User: The target is an ankyrin repeat domain-containing protein from Helicobacter apodemus, possibly just one domain of it.

Target sequence: MNFYENDCFDEKISKEELKVAIENRDNEFVIDFLEFNKHIGWNKSDFIELKECAENCNNKEIIEAINNSGLIE

Starting nanobody, numbered sequentially along the chain: QVQLQESGGGLVQPGGSLRLSCSASGSLSRISRLGWYRQALGKQRELVANIHFSGKINYIDSVKGRFTISRDNAKNMVYLQMNSLKPEDTAVYFCNARTSSFSPGVGGEDYWGQGTQVTVSS

Modelled complex:
């Protein structure tokens, strides 16, 4: 249990919130999420869903980031 | 909403040091990036350093090796340690927080403090 507030590092950021960020082109936030330990506990299928979201809204930057991340191998 | 308040500015001789502090309050769970900008008289505001929620840190070239950005998540504080200060570092320094929106069609927002003056003069 964490008694201190931690903004963007809160593990409560949901898969649905990430999908909205992808759709909104908040790509800096999404790329930072992919690169750091806040995704620990997420599995490969979660990242495949994020990639599908990026494909559906033609977010090429995020498609490339996920492809280069090693998270869906 | 995010509220930011800077402190620690002042007058210092060349070669001196200052530590700027920024206290953050409000709705902090959606902050994606924290940073320091500066604005010299007659110039545009420019980035100095930022720290992403991932832990990634960036500095502009002119301050690399002299300035260090850090944060204390337990206290919701952001710091800028400024060493080896030069007259060209003279500016108003602003704390910045960028949020991510999770509402469809709503972009992220930047929040700013009021600024703190740093003057490097002999």
């Amino acid at each position: 249990m964490n008694f201190y507030e931690n903004d963007c590092f809160d593990e409560k950021i949901s898969k649905e919130e990430l999908k909205v960020a992808i759709e909104n082109r908040d790509n800096e936030f999404v790329i930072d999420f992919l690169e750091f330990n806040k995704h620990i506990g997420w599995n490969k299928s979660d990242f495949i869903e994020l990639k599908e979201c990026a494909e559906n809204c033609n977010n090429k930057e995020i498609i490339e980031a996920i492809n280069n991340s090693g998270l869906i191998e | 909403q995010v509220q930011l308040q800077e402190s620690g500015g002042g007058l210092v001789q060349p070669g001196g040091s200052l530590r700027l502090s920024c206290s953050a309050s409000g709705s902090l769970s959606r902050i994606s990036r924290l940073g320091w900008y500066r604005q010299a008289l007659g110039k545009q505001r420019e980035l100095v350093a930022n720290i992403h929620f991932s832990g990634k840190i960036n500095y502009i070239d002119s301050v690399k090796g002299r300035f260090t950005i850090s944060r204390d998540n337990a206290k919701n504080m952001v710091y800028l340690q400024m060493n080896s200060l030069k007259p060209e570092d003279t500016a108003v320094y602003f704390c910045n927080a960028r949020t991510s929106s999770f509402s469809p069609g709503v972009g992220g927002e930047d929040y700013w403090g009021q600024g703190t003056q740093v003057t490097v003069s002999s």

Reply: Every structure here is computed rather than measured, so read each effect on binding as a prediction.

User: Say we engineer S101V/S103P into the binder. Gain, loss, or no real change in binding?

Reply: A predicted loss. In the starting design, our incumbent, CDR3's S101 grazes target N24 and D26, while S103 makes a backbone hydrogen bond to target N24. The candidate has no reliable pose. Proline lacks an amide hydrogen and restricts the backbone, which may disturb that bond.

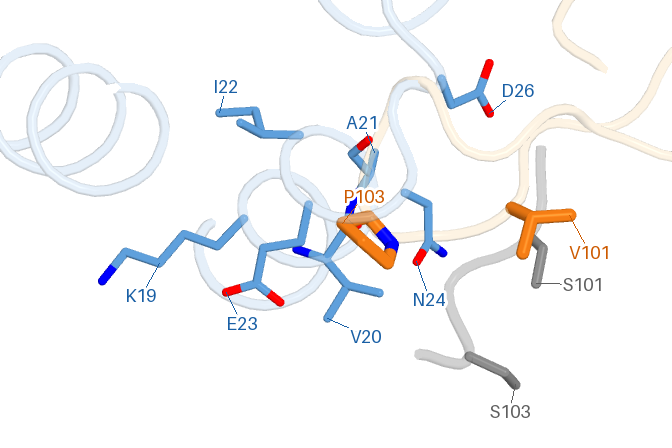
S101V/S103P overlaid on the incumbent's pose near target N24 and D26, with old side chains gray, new ones orange and target residues blue. These views use one predicted model apiece and draw its polar contacts as dashes; the text counts only contacts that most of the models share.

User: Is binding to the target diminished in the R98G/G105S variant?

Reply: Yes, it is predicted to weaken. Both sit in CDR3, where R98 has no lasting target contact and G105 bonds to target N24 through the backbone. The model cannot place this candidate confidently. Glycine allows turns that other residues resist, so moving it could reshape the loop.

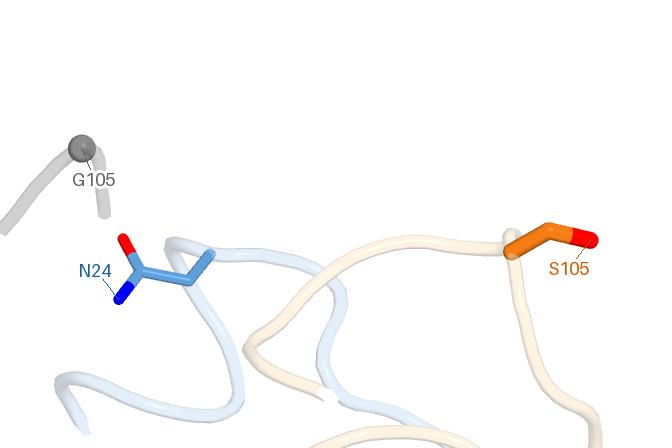
G105S overlaid on the incumbent's pose beside target N24.

User: Can you tell me whether F53Y/G105R damages the interface?

Reply: Yes, predicted binding suffers, and no clear pose emerges. F53 in CDR2 rests against target C8, F9, F29 and D32, a largely nonpolar patch where tyrosine's hydroxyl may lack a partner. Arginine also replaces the glycine that bonds to target N24, so either substitution could be responsible.

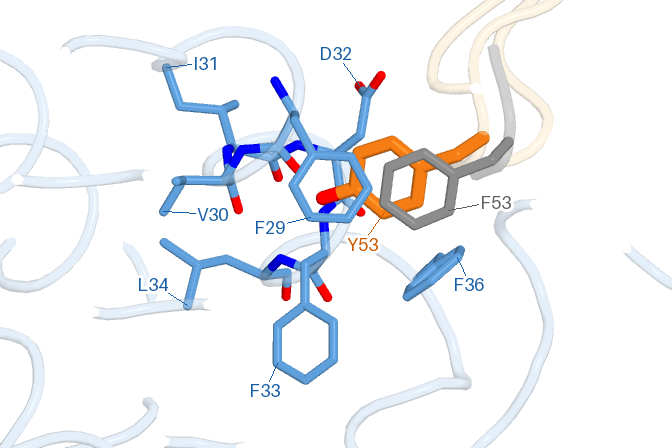
F53Y overlaid on the incumbent's pose near target F29, D32 and F33.

User: Suppose we make I31V/R33Y/F102H. Gain, loss, or no real change?

Reply: A computed loss, with the pose uncertain. In CDR1, I31 only brushes target D7 and C8, but R33 forms a salt bridge with target E28 that neutral tyrosine cannot reproduce. CDR3's F102 lies against target E17, A21 and F29, where histidine may be too polar.

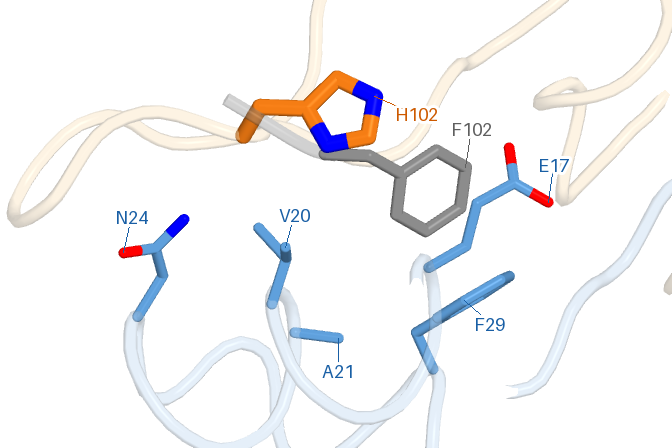
F102H with target E17, A21 and F29.

User: Does the K56N/F102Y variant bind less well?

Reply: Yes, according to the prediction. K56 in CDR2 makes only glancing contact with target E35, and asparagine removes its complementary charge. Tyrosine adds a hydroxyl to the binder ring lying against target A21 and F29. Both could cost something, but there is no dependable pose to check.

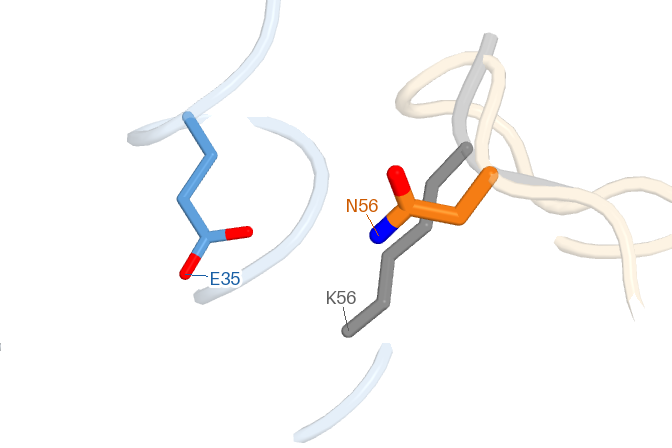
K56N beside target E35.

User: Would R33Y/S103L/V106T harm the interface?

Reply: Yes, binding is expected to suffer, and the placement is unresolved. The salt bridge from binder R33 to target E28 is again given up. S103 and V106 hold target N24 through backbone bonds, which leucine and threonine could in principle keep, so the lost charge is the simpler suspect.

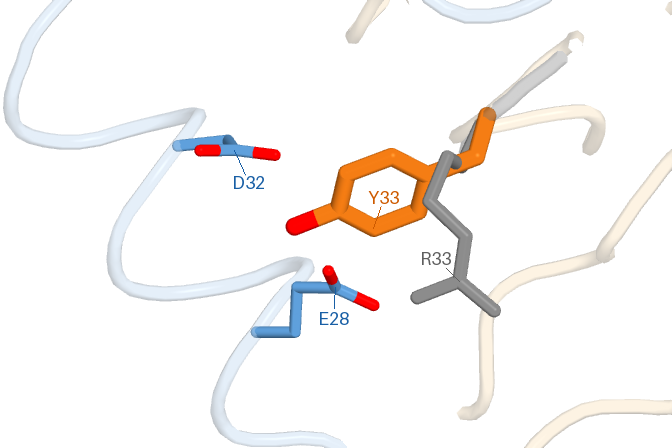
R33Y overlaid on the incumbent's pose near target E28 and D32.

User: Say we introduce S32E/S103L/G105S. Gain, loss, or no real change?

Reply: A modelled loss, without a trustworthy pose. CDR1's small S32 sits against target F29. Glutamate would bring bulk and negative charge close to target D26, E28 and D32, plausibly causing repulsion. The other substitutions alter CDR3 where its backbone meets target N24.

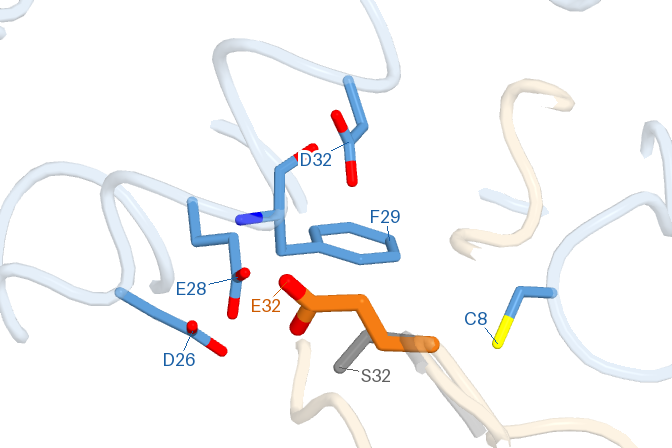
S32E overlaid on the incumbent's pose near target E28, F29 and D32.

User: Is binding reduced in the L28W/I31T variant?

Reply: Yes, the prediction is weaker. In CDR1, L28 leans on target D7, and I31 skims target D7 and C8. Tryptophan is much larger and threonine more polar, but these modest contacts do not explain why the candidate finds no convincing pose.

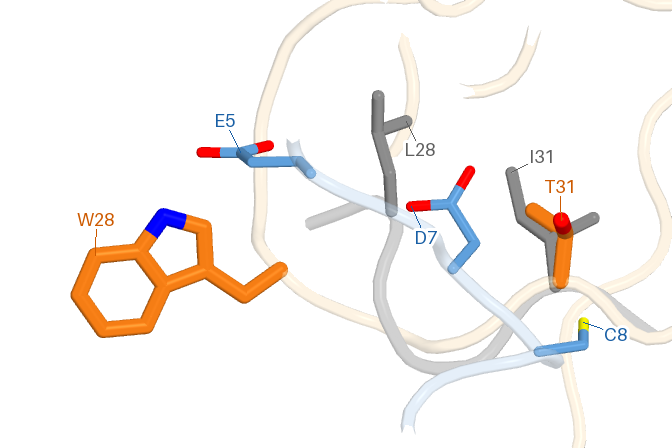
L28W/I31T overlaid on the incumbent's pose near target D7 and C8.

User: Can you say whether S29L/S32N damages the interface?

Reply: Yes, computed binding declines. Both CDR1 serines grow: S29 at the fringe by target D7 and C8, and S32 against target F29. There may be little spare room here, though the pose is too uncertain to show a clash.

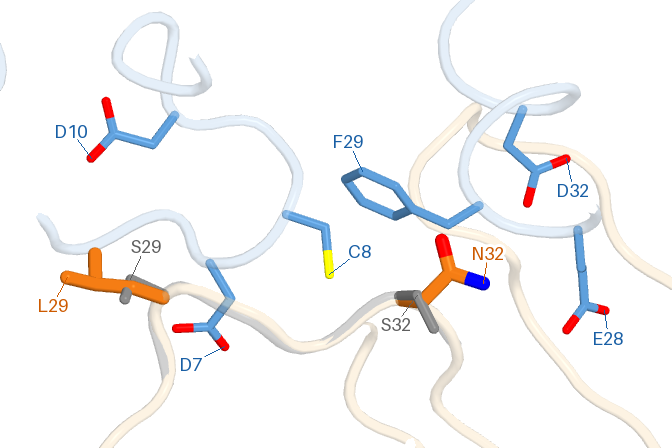
S29L/S32N overlaid on the incumbent's pose near target D7, C8 and F29.

User: Suppose the binder carries F53M/S103I. Gain, loss, or no real change?

Reply: A predicted gain, making this the incumbent. Where F53 met target C8, F9, F29 and D32, the flexible M53 meets target I13 and F29. I103 keeps the backbone bond to target N24. The pose shifts, with binder R30 gaining a salt bridge to target E11 and binder I31 settling against target F9. The benefit may come from that repositioning, and neither substitution can be credited alone.

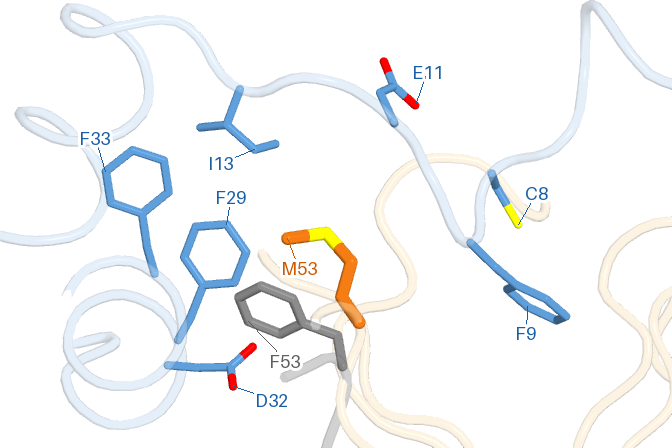
F53M with target F9, I13 and F29.

User: Is binding diminished in the R30G/K56R/S100A variant?

Reply: Yes, sharply in the prediction, and no firm pose remains. Glycine removes CDR1's salt bridges from R30 to target E11 and E17, probably a serious cost. Arginine preserves the charge of K56, which pairs with target E35 and touches target F36. In CDR3, alanine gives up the S100 hydrogen bond to target D26, but its own effect is hidden in this combination.

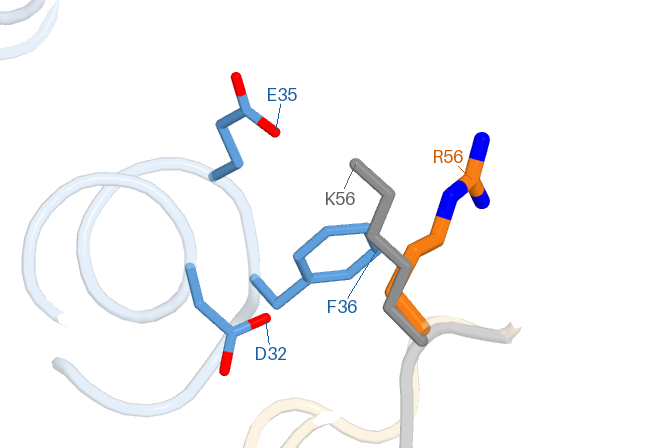
K56R overlaid on the incumbent's pose near target E35 and F36.

User: Would R30Y/R33N/S54E hurt the interface?

Reply: Yes, predicted binding suffers badly, leaving the pose undetermined. The binder loses the arginines that pair with target E11, E17 and E28. CDR2's S54, which hydrogen bonds to target D32, becomes an acid beside an acid. All three substitutions seem poorly matched to this negatively charged surface.

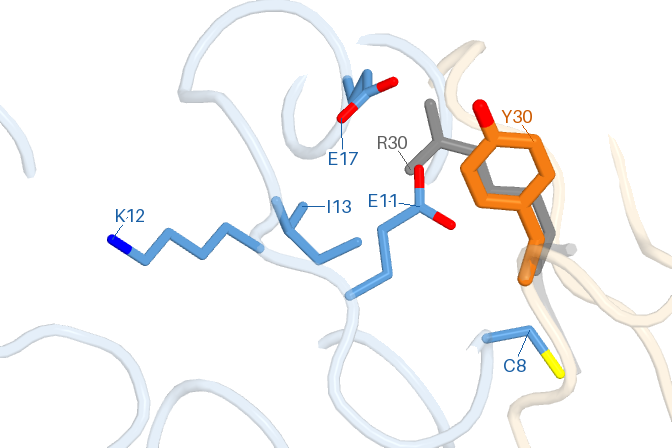
R30Y overlaid on the incumbent's pose near target E11, I13 and E17.

User: Say we engineer in S32E/P104W. Gain, loss, or no real change?

Reply: A large computed loss, with no credible pose. Glutamate again replaces the small binder residue against target F29. P104 rests on target V20, amid the CDR3 residues bonded to target N24, and swapping its compact, rigid ring for tryptophan may disrupt that turn.

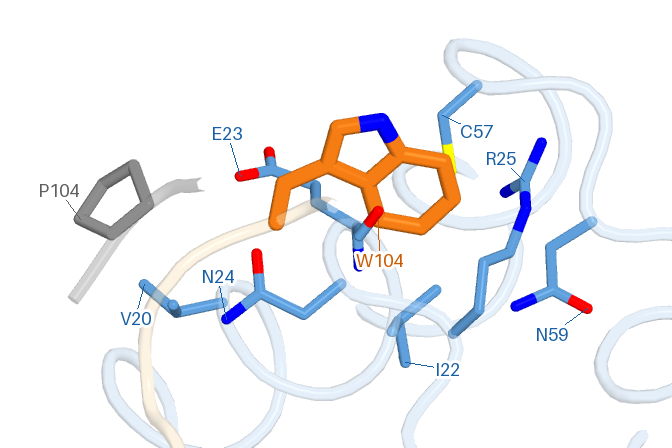
P104W overlaid on the incumbent's pose near target V20 and N24.

User: Does the S32I/M53S/S54T variant lose binding strength?

Reply: Yes, a great deal in the model, which settles on no pose. Serine is probably too small and polar to replace M53 against target I13 and F29. Branched side chains may also crowd the spots where binder S32 meets target F29 and binder S54 bonds to target D32.

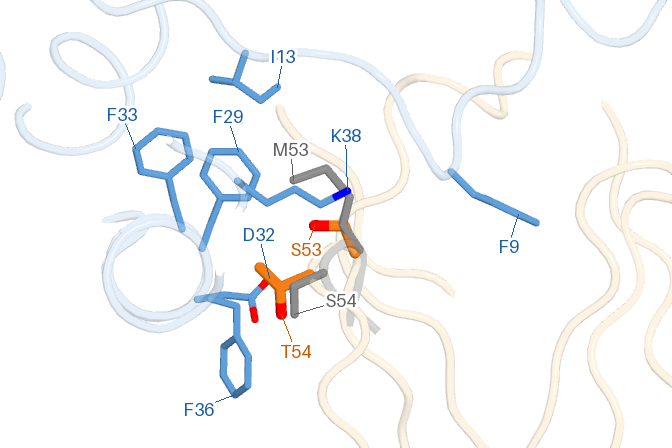
M53S/S54T overlaid on the incumbent's pose near target I13, F29 and D32.

User: Can you tell me whether H52F/M53F/F102L damages the interface?

Reply: No, it is predicted to benefit binding, and it becomes the incumbent. In CDR2, F52 lies against target E28 and D32 as histidine did. The restored F53 keeps methionine's contacts with target I13 and F29 and adds target E11 and K38. L102 retains target E17 but lets go of target I13, A21 and F29.

The pose shifts again. Binder R30 loses target E11, while framework N73 trades contact with target D7 for a hydrogen bond to target E11. A larger residue at 53 and a smaller one at 102 may share the nonpolar patch better, though no variant separates them.

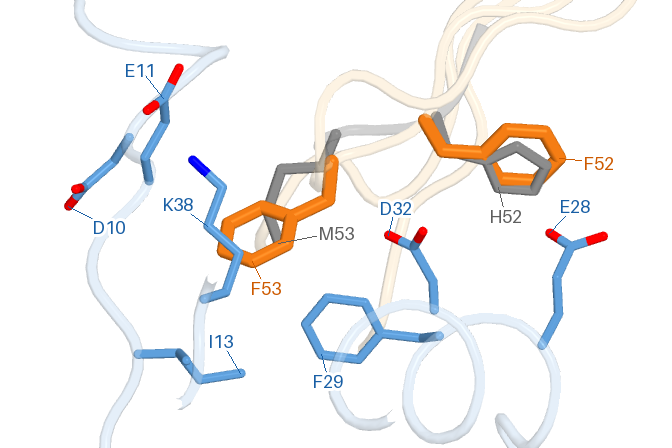
H52F/M53F with target I13, E28, F29 and D32.

User: Suppose we add G26D/G105Y. Gain, loss, or no real change?

Reply: A steep predicted loss, with no reliable placement. CDR1's G26 just reaches target E5 and N6, so aspartate may meet repulsion. G105 still bonds to target N24 through the backbone. Serine, arginine and tyrosine there have all accompanied losses, suggesting a need for glycine, although each came with other substitutions.

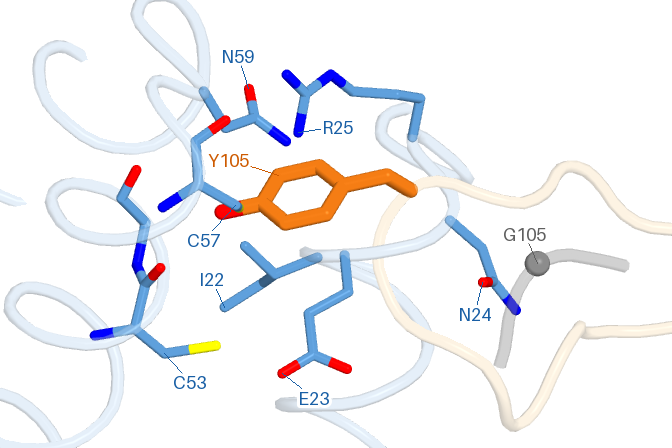
G105Y overlaid on the incumbent's pose near target E23, N24 and R25.

User: Is binding diminished in the L28V/I31G/S32L variant?

Reply: Yes, the modelled drop is large and the pose unclear. Valine shortens the binder side chain resting on target D7 and C8, and glycine removes the one on target F9. Leucine enlarges S32 against target F29. CDR1 plausibly ends up underfilled in one place and crowded in another.

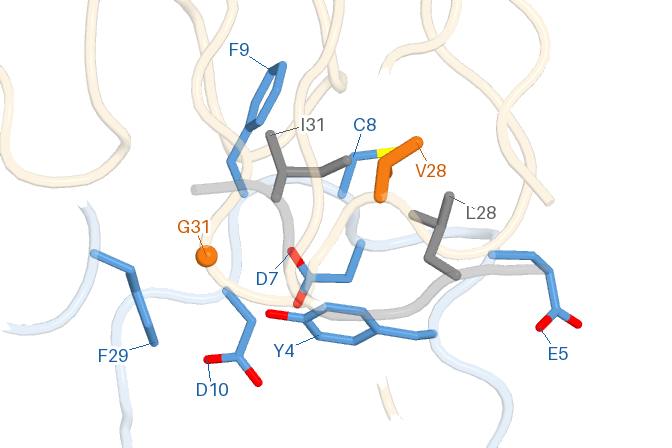
L28V/I31G overlaid on the incumbent's pose near target D7, C8 and F9.

User: Would S100A/G108A damage the interface?

Reply: No, predicted binding improves greatly, and this becomes the incumbent. In CDR3, A100 stays against target F29 but loses serine's hydrogen bond to target D26. A108 gives up glycine's backbone bond to target D26 and only grazes it. Binder S101 takes over, gaining a hydrogen bond to target N24, plus a backbone bond and close contact with target D26.

The loop may seat better this way. The earlier loss involving S100A therefore probably reflects its companions or the different background.

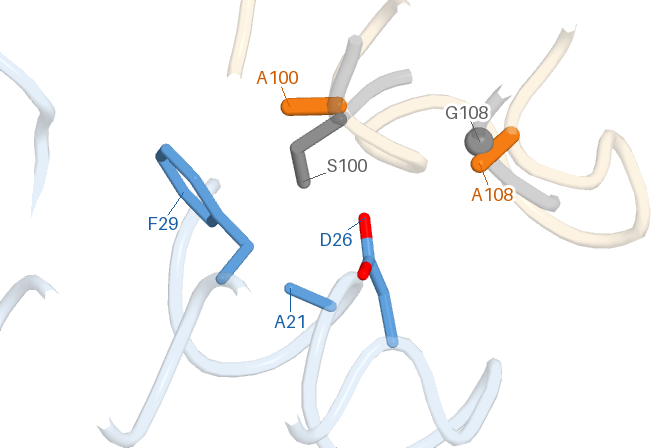
S100A/G108A with target A21, D26 and F29.

User: Say we make R30Y/S54Y. Gain, loss, or no real change?

Reply: A large predicted loss. Binder R30 has salt bridges with target D10 and E17 and touches target I13. Y30 keeps that nonpolar contact and bonds to the backbone of target K12, but loses the bridges. Y54 retains the backbone bond to target D32 and contact with target F36, adding target F29 and F33, but gives up serine's other bond to target D32 and contact with target K38.

The pose shifts, and binder I31 leaves target F9. The added aromatic packing apparently cannot repay these losses.

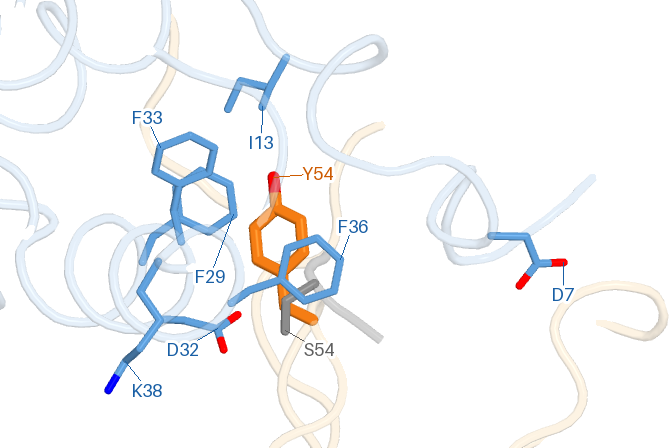
S54Y with target F29, D32, F33 and F36.

User: Which design comes out best overall?

Reply: The incumbent carrying H52F/S100A/F102L/S103I/G108A, with position 53 back at phenylalanine. It has a confidently modelled interface and is predicted to bind far better than the start.

Final sequence: QVQLQESGGGLVQPGGSLRLSCSASGSLSRISRLGWYRQALGKQRELVANIFFSGKINYIDSVKGRFTISRDNAKNMVYLQMNSLKPEDTAVYFCNARTASLIPGVGAEDYWGQGTQVTVSS

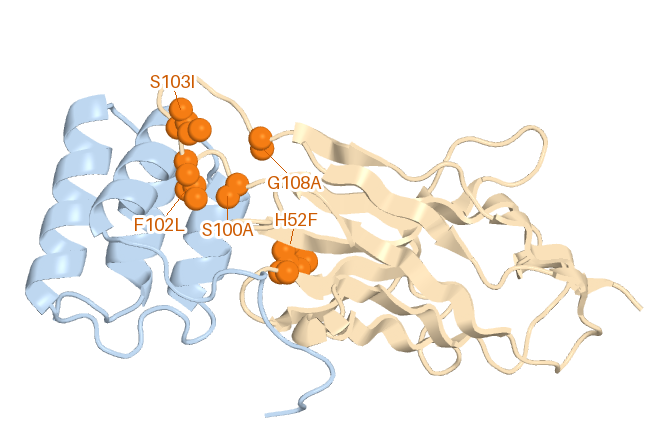
The whole final complex, with the target pale blue, the binder pale orange and side chains that differ from the start as orange spheres.

User: What does this target want from a binder?

Reply: The predictions favor nonpolar cover for target F29, flanked by positive charge, although substitutions always came in groups, so each preference is an inference. On the binder, F53 and L102 supply that cover, with small S32 and A100 alongside. I31 and framework R71, N73 and N76 rest on target F9. Binder R30 pairs with target D10 and E17, and binder R33 with target E28, while binder F52 lies against target E28 and D32 and binder S54 hydrogen bonds to target D32.

CDR3 appears to depend on its shape. Binder S101, I103, G105 and V106 make backbone bonds to target N24, S101 also holds target D26, and P104 rests on target V20. Alanines at binder positions 100 and 108 are favored as a pair.

The predictions argue against removing the binder's arginines at 30 and 33, adding acids near the target's own, enlarging binder S32 or S54, putting polar groups at binder positions 53 or 102, and replacing binder P104 or G105.